# Substitutions in a minibinder against a Streptomyces DUF4853 protein

The starting design is a 73-residue helical minibinder, and its target is a DUF4853 domain-containing protein from Streptomyces.

Target sequence: MGLVILALCVMGCGKMDELGYEPEVRDVDVARRDIKEVSSRILDAVAVKGGKVSPAGAGVSICEPDPEHLYVMRHPWSVSGVPNAELERGMENLRERLPGLGWKITEYGRNNSKARSLQIRAEHTEKPYKVSITWARGESGGEPLISVSVTSSVCFRAPEGTDLSGEY

Starting binder: DKRFRKLLEDFLEWVYHQEEFSDSEIEEFYKKVTNDGEFSAEEAKKILEDIKEKVPFEEDEKDLYRELKRMLA

Backbone model:
């Protein structure tokens, strides 16, 4: 009884030490649905009438300390199909509304890219997510858009029996 | 590899949103790195390095870049 508990603790403790925290066990499909729900609330806050939302789905990245069992969920998406004036309003809406949705804005301003794009970075105060939002004005000739990337801010542990190598 | 392709697509979409490259340049990067199964891991790594020189990465994008490079090793 004590030897089995000690052995399990030793294996878990070593990996927890590399992370500095105990990762939450979360089924990959649950994480996928939850990040999409988080994204839906952000999309509501953008509130750009007539915008097109990209079809990109959430994706899995591994966490280096234990690539067979630890992962982060990512959900990149964008809003396009409207003029820059509407996208600018969308960025203003996000700046005003994200705090009421539980986000702490950690960065707001023009980034250091050649285009000097307006960017918002935020961390959620209660959920394990961070978000990066960039307004691409189309200066390189592309379609103007608001780019949103939601990422889990910590590694999740996949339940026993999950084959992370098959997730994407 | 489906995960590699998904990561590459997400990474290159982010790179595109930084407005340093045109649509056609991004499409060319994707084609070269995936090479329809006739890969050159060395060429793919060089493409990723060239992008890194021109685009100011932030923390999350550095993580994507590192993961893509590890999968090419």
């Amino acid at each position: 009884m004590g030897l089995v508990i000690l052995a399990l603790c030793v294996m878990g403790c070593g990996k927890m030490d590399e992370l500095g925290y105990e990762p939450e066990v979360r089924d990959v499909d649950v994480a996928r649905r939850d990040i999409k729900e988080v994204s839906s609330r952000i999309l509501d806050a953008v509130a750009v009438k007539g915008g097109k939302v990209s079809p990109a789905g959430a994706g899995v990245s591994i966490c280096e300390p234990d690539p067979e069992h630890l992962y982060v969920m990512r959900h990149p998406w964008s809003v396009s199909g409207v003029p820059n004036a509407e996208l600018e309003r969308g960025m203003e809406n996000l700046r005003e509304r994200l705090p009421g949705l539980g986000w702490k804005i950690t960065e707001y301003g023009r980034n250091n890219s050649k285009a000097r794009s307006l960017q918002i970075r935020a961390e959620h105060t209660e959920k394990p997510y961070k978000v990066s939002i960039t307004w691409a004005r189309g200066e390189s000739g592309g379609e103007p858009l608001i780019s949103v990337s939601v990422t889990s801010s910590v590694c999740f542990r996949a339940p026993e029996g999950t084959d992370l190598s098959g997730e994407y | 590899d489906k995960r590699f392709r998904k990561l590459l697509e997400d990474f290159l979409e982010w790179v595109y949103h930084q407005e340093e490259f045109s649509d056609s340049e991004i499409e060319e990067f994707y084609k070269k790195v995936t090479n329809d199964g006739e890969f050159s891991a060395e060429e793919a790594k060089k493409i990723l390095e060239d992008i890194k020189e021109k685009v100011p990465f932030e923390e999350d994008e550095k993580d994507l870049y590192r993961e893509l490079k590890r999968m090419l090793a």

Binder helices 1 and 4 lie against the target's strands and nearby loops. The binder's acidic side chains pair with target R74, K114, R121 and K130, while binder E19 hydrogen-bonds to the backbone of the target's R137–S140 loop. All structures and binding changes here are computational predictions, not observations.

Each step modifies the baseline, meaning the best design so far.

## Step 1: P56E

When you put P56E into the binder, predicted affinity rises. The loop proline rests against target N112 and S113, whereas glutamate only grazes N112. Elsewhere, binder E58 gains a hydrogen bond to target S132, and binder R70 meets target I62. Removing the rigid proline may let the loop settle better. P56E joins the baseline.

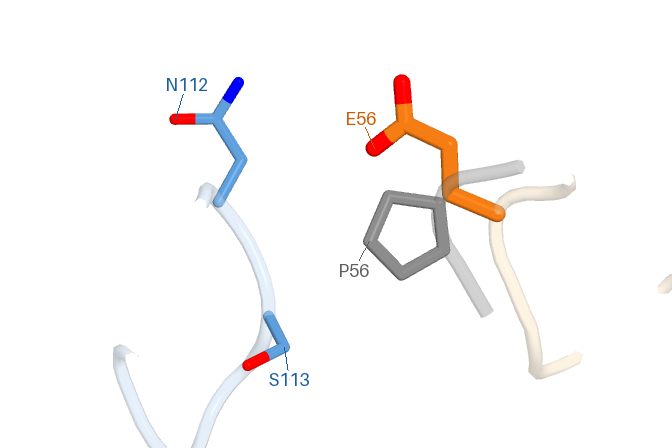
P56E beside target N112 and S113, with the old side chain gray, the new one orange and target residues blue. Throughout, dashed lines are the polar contacts of just the one model drawn; the text follows the consensus of the predictions, so the two can differ.

## Step 2: K6F

The K6F variant is likely to bind far less avidly than the baseline. This helix 1 lysine hydrogen-bonds to the backbone of target G57 and touches Y168. Phenylalanine instead lies against target A58, G59, R74 and P76, while binder Y16 and E58 lose hydrogen bonds to target E143 and S132, respectively. Those distant losses may outweigh the new packing. K6 stays.

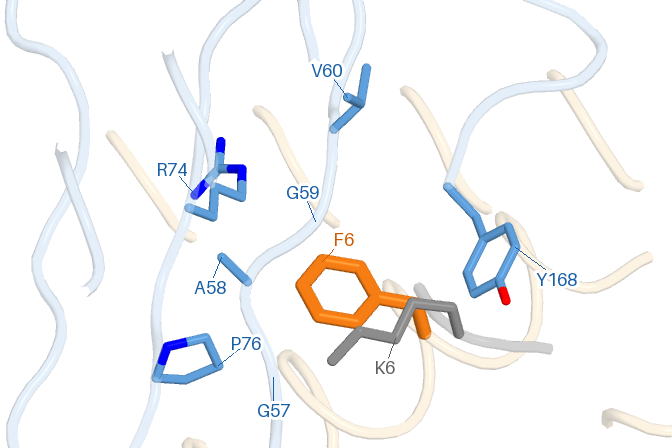
K6F with target G57, A58, G59, R74, P76 and Y168.

## Step 3: D10Q

D10Q likely makes the design a much looser binder. In helix 1, D10 forms a salt bridge with target R74 and sits against P76. With glutamine, the binder cannot be placed reliably on the target. An amide can hydrogen-bond but carries no charge, so losing the ion pair may be part of the cause. The baseline keeps D10.

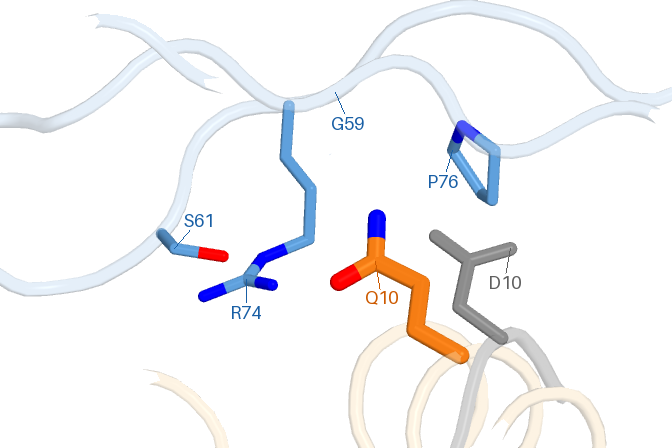
D10Q near target R74 and P76.

## Step 4: E56Q and E58D

Once E56Q and E58D are made, the binder is expected to grip about as tightly as the baseline. Loop position 56 still only brushes target N112, so its charge seems unimportant. Binder D58 keeps the salt bridge to target R121 but gives up hydrogen bonds to Q119 and S132. Neither substitution is carried forward.

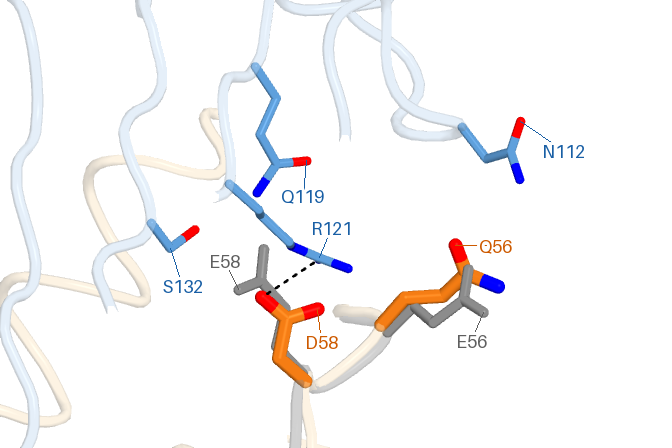
E56Q and E58D with target N112, Q119, R121 and S132.

## Step 5: F21K

The F21K variant seems, in the model, to bind far less strongly. The loop phenylalanine makes only glancing contact with target S140, and lysine finds no lasting partner. Yet binder R3, Y16 and H17 all lose hydrogen bonds to the target. The ring may support the binder's own structure in a way a charged side chain cannot. F21 is retained.

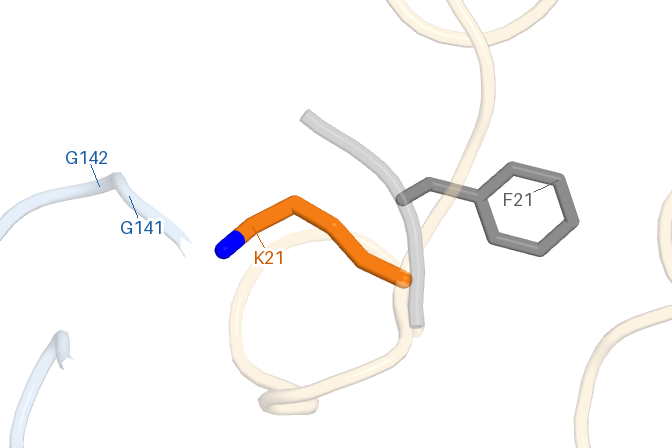
F21K near target G141 and G142.

## Step 6: D60M

For D60M, the predicted call is reduced binding. This helix 4 aspartate pairs with target K130 and hydrogen-bonds to T151, whereas methionine leans on target R74 and T151. Binder E59 takes over the K130 bridge, but binder E67 loses contact with target S61. The new packing apparently fails to repay the lost polar contacts, and D60 stays.

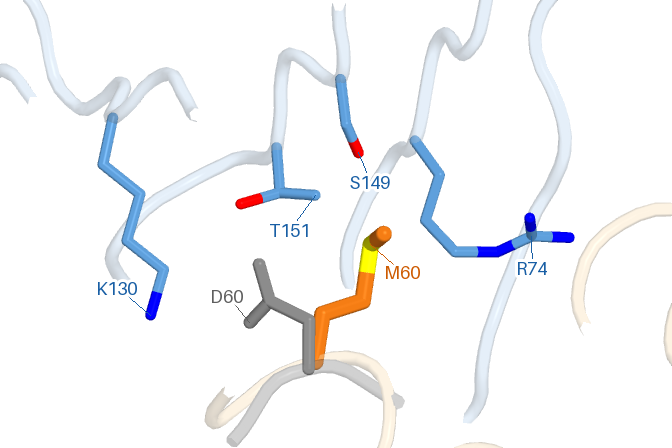
D60M among target R74, K130 and T151.

## Step 7: D10E

Put D10E into the binder and computed affinity falls sharply. No dependable bound arrangement emerges, even though the charge is preserved. Glutamate, like glutamine, is a methylene longer than aspartate, which suggests that the spot beside target R74 and P76 is sensitive to length. The substitution is dropped.

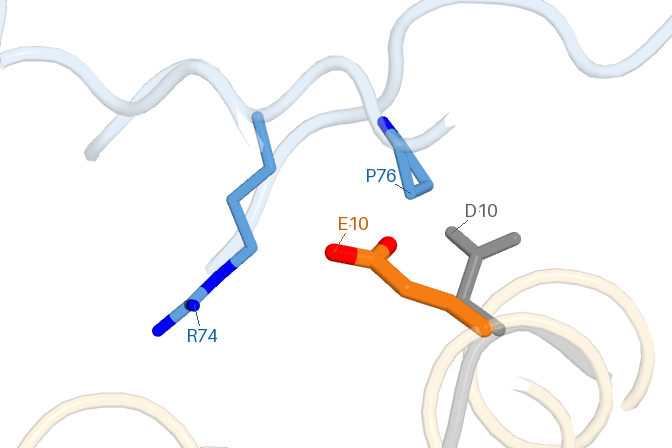
D10E beside target R74 and P76.

## Step 8: E67D

The E67D variant is predicted to bind much less avidly than the baseline. From helix 4, E67 hydrogen-bonds to target S61 and the backbone of I62. Aspartate still touches I62 but loses those bonds and sits near the negatively charged target E64. Shorter reach and repulsion plausibly both hurt, so E67 remains.

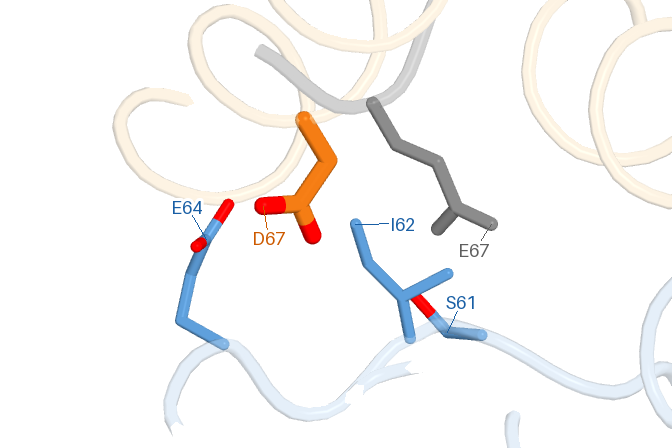
E67D with target S61, I62 and E64.

## Step 9: R3N

R3N likely gives a looser binder than the baseline. Near the start of helix 1, asparagine keeps arginine's contact with target Y168 but moves its hydrogen bond from the backbone of target L164 to that of S165. Despite gains elsewhere, binder K6 loses its bond to target G57, and binder D10 comes off target P76. The helix may be seated less well, and R3 is kept.

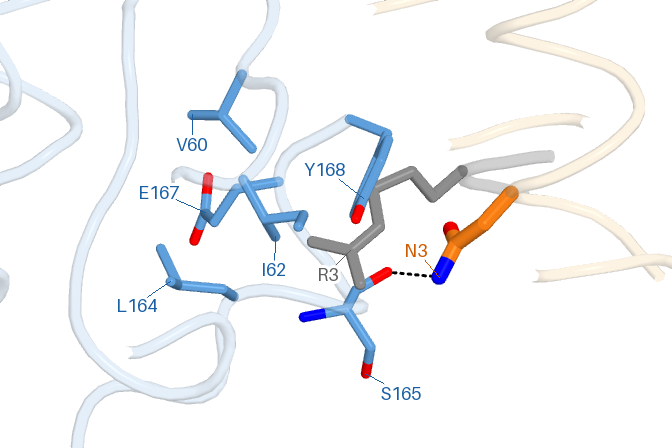
R3N near target L164, S165 and Y168.

## Step 10: D10S and E19R

With D10S and E19R made, the binder is expected to grip far more loosely, and no convincing complex is found. Serine removes the charge that pairs with target R74. Arginine replaces the glutamate bonded to the backbone of target R137, G138 and E139, and cannot accept hydrogen bonds as a carboxylate does. Either or both could be responsible, and neither is kept.

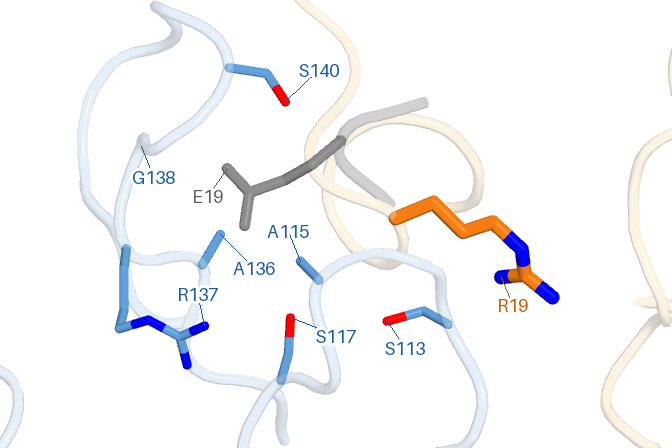
E19R beside target A115, A136, R137, G138 and S140.

## Step 11: E58D

On its own, E58D appears in the model to bind about as strongly as the baseline. As in step 4, the bridge to target R121 survives while the hydrogen bonds to Q119 and S132 go. Here the ion pair seems to matter more than reach. The baseline keeps E58.

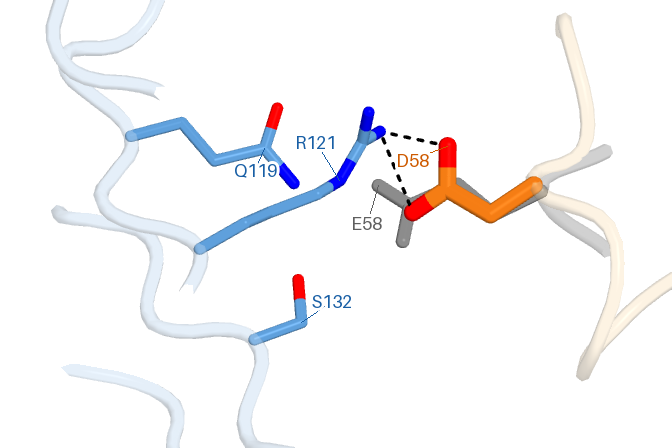
E58D with target Q119, R121 and S132.

## Step 12: E61P

For E61P, the prediction is greatly reduced binding. Binder E61 has no stable target contact in the baseline, yet the proline variant has no well-defined placement. Proline lacks a backbone amide hydrogen and restricts the chain, so it may distort helix 4, which carries binder D60, L64 and E67. E61 stays.

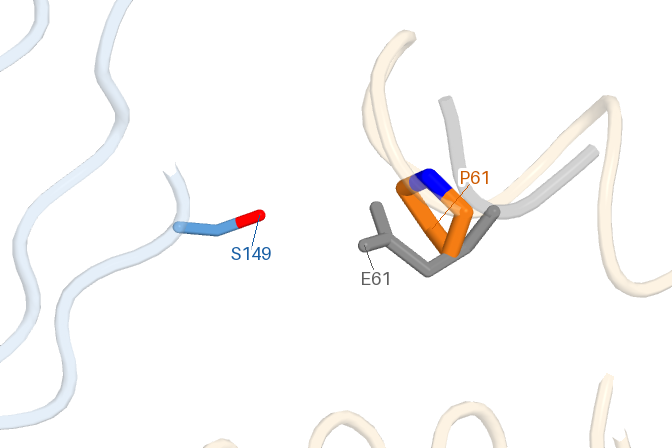
E61P near target S149.

## Step 13: H17I and D63K

When you put H17I and D63K into the binder, predicted affinity rises. In helix 1, H17 touches target L145 and hydrogen-bonds to S147. Isoleucine instead nestles against target T134, A136 and S147, small strand residues that may suit a branched hydrophobic side chain.

Binder position 63, in helix 4, has no persistent target contact before or after, though reversing its charge could act indirectly. H17I offers the more visible explanation, but neither substitution is tested alone. Both enter the baseline.

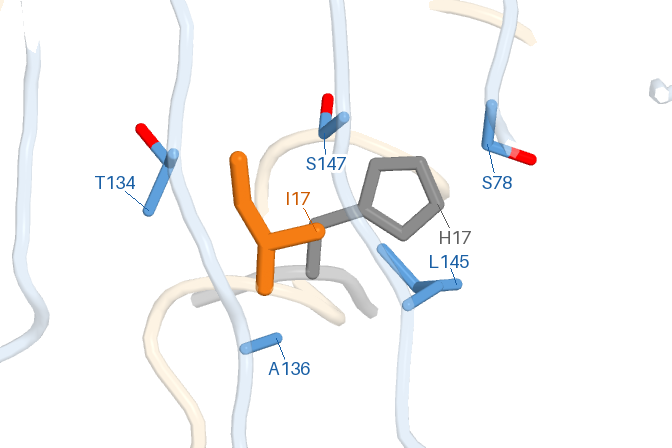
H17I with target T134, A136, L145 and S147.

## Step 14: E13F

The E13F variant is likely to bind about as well as the new baseline. This helix 1 glutamate has no regular target partner, while phenylalanine reaches target S78, L145 and S147. Binder K6 and D10 lose contacts with target G57 and P76, respectively, perhaps cancelling the gain. E13F is not adopted.

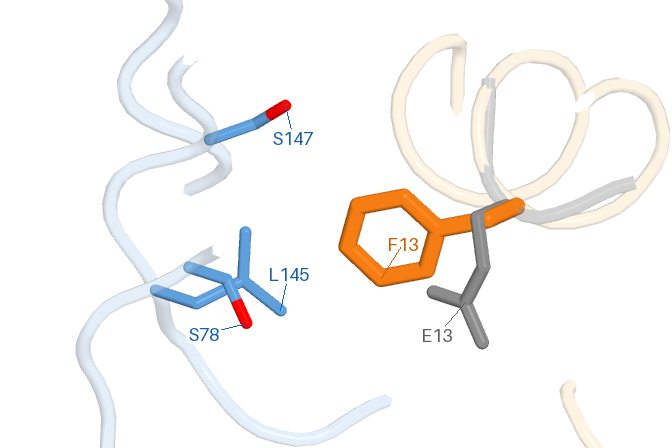
E13F beside target S78, L145 and S147.

## Step 15: K6F

K6F likely leaves this baseline neither tighter nor looser. The ring again trades the hydrogen bond to target G57 for packing against A58, G59, R74 and P76. This time it also removes a positive charge close to target R74, and binder Y16 keeps its bond to target E143. That may explain the contrast with step 2: a substitution's effect depends on its background. K6 stays.

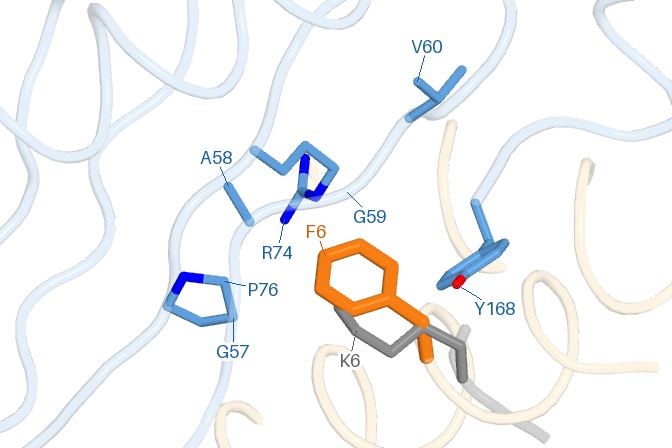
K6F among target G57, A58, G59, R74 and P76.

## Step 16: E13F and E58D

Once E13F and E58D are combined, the modelled grip is far looser than the baseline's. Binder D58 still pairs with target R121, but the binder shifts. Its F13 touches only target S147, its Y16 leaves target G142 and E143, and its I17 leaves target A136. Each substitution is about neutral alone, although E58D was tried on the earlier baseline. The contacts do not reveal why the pair moves the binder. Both are dropped.

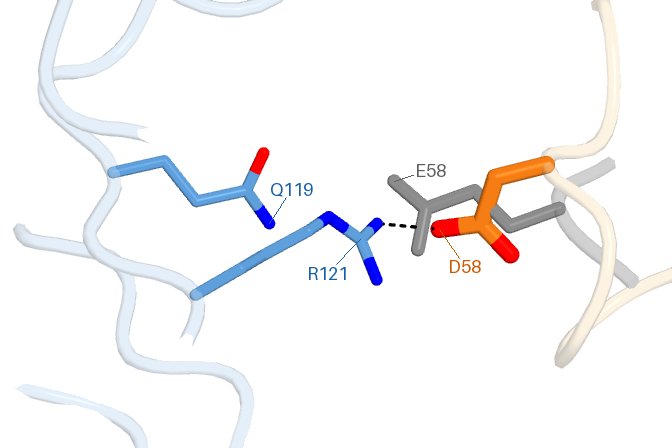
E58D near target Q119 and R121.

## Step 17: S24E

The S24E variant seems, by prediction, to bind about as strongly as the baseline. Neither serine nor glutamate at this helix 2 position engages the target, so the added charge presumably has little to act on. The baseline is unchanged.

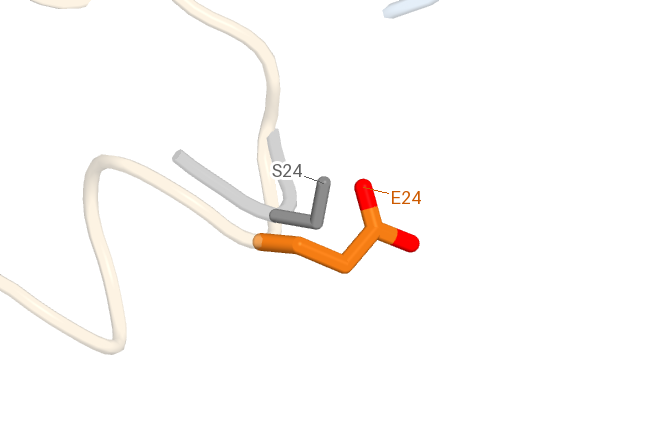
S24E, with no target residue close enough to draw.

## What this target wants from a binder

The best design carries P56E, H17I and D63K, and is predicted to bind far better than the start.

Final binder: DKRFRKLLEDFLEWVYIQEEFSDSEIEEFYKKVTNDGEFSAEEAKKILEDIKEKVEFEEDEKKLYRELKRMLA

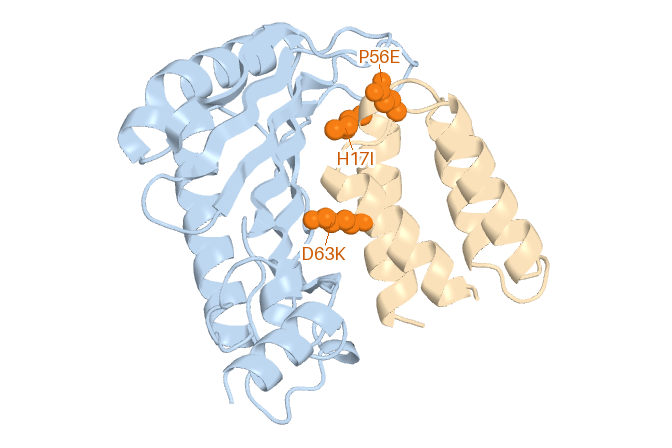
The final complex, with the target pale blue, the binder pale orange and the P56E, H17I and D63K side chains as orange spheres.

The predictions favor acidic side chains of the appropriate length: aspartate at binder position 10 for target R74, aspartate at 60 for target K130, and glutamate at 67 beside target I62 and Y168. Binder position 58 reaches target R121 with either acid, although glutamate is safer in combination. Binder E19 on the target's R137–S140 backbone also looks worth keeping, though it is never changed alone.

Around these, the favored design has I17 on the target's T134, A136 and S147 patch, together with K63, plus R3 against target Y168 and glutamate in place of proline at 56. Binder Y16, L64 and R70 also contact the target, but their preferences are untested.

The predictions argue against lengthening D10, shortening E67, putting proline at 61, replacing F21 with lysine, or pairing E13F with E58D. Extra hydrophobic contact at binder positions 6, 13 or 60 brings no predicted gain and sometimes a substantial loss.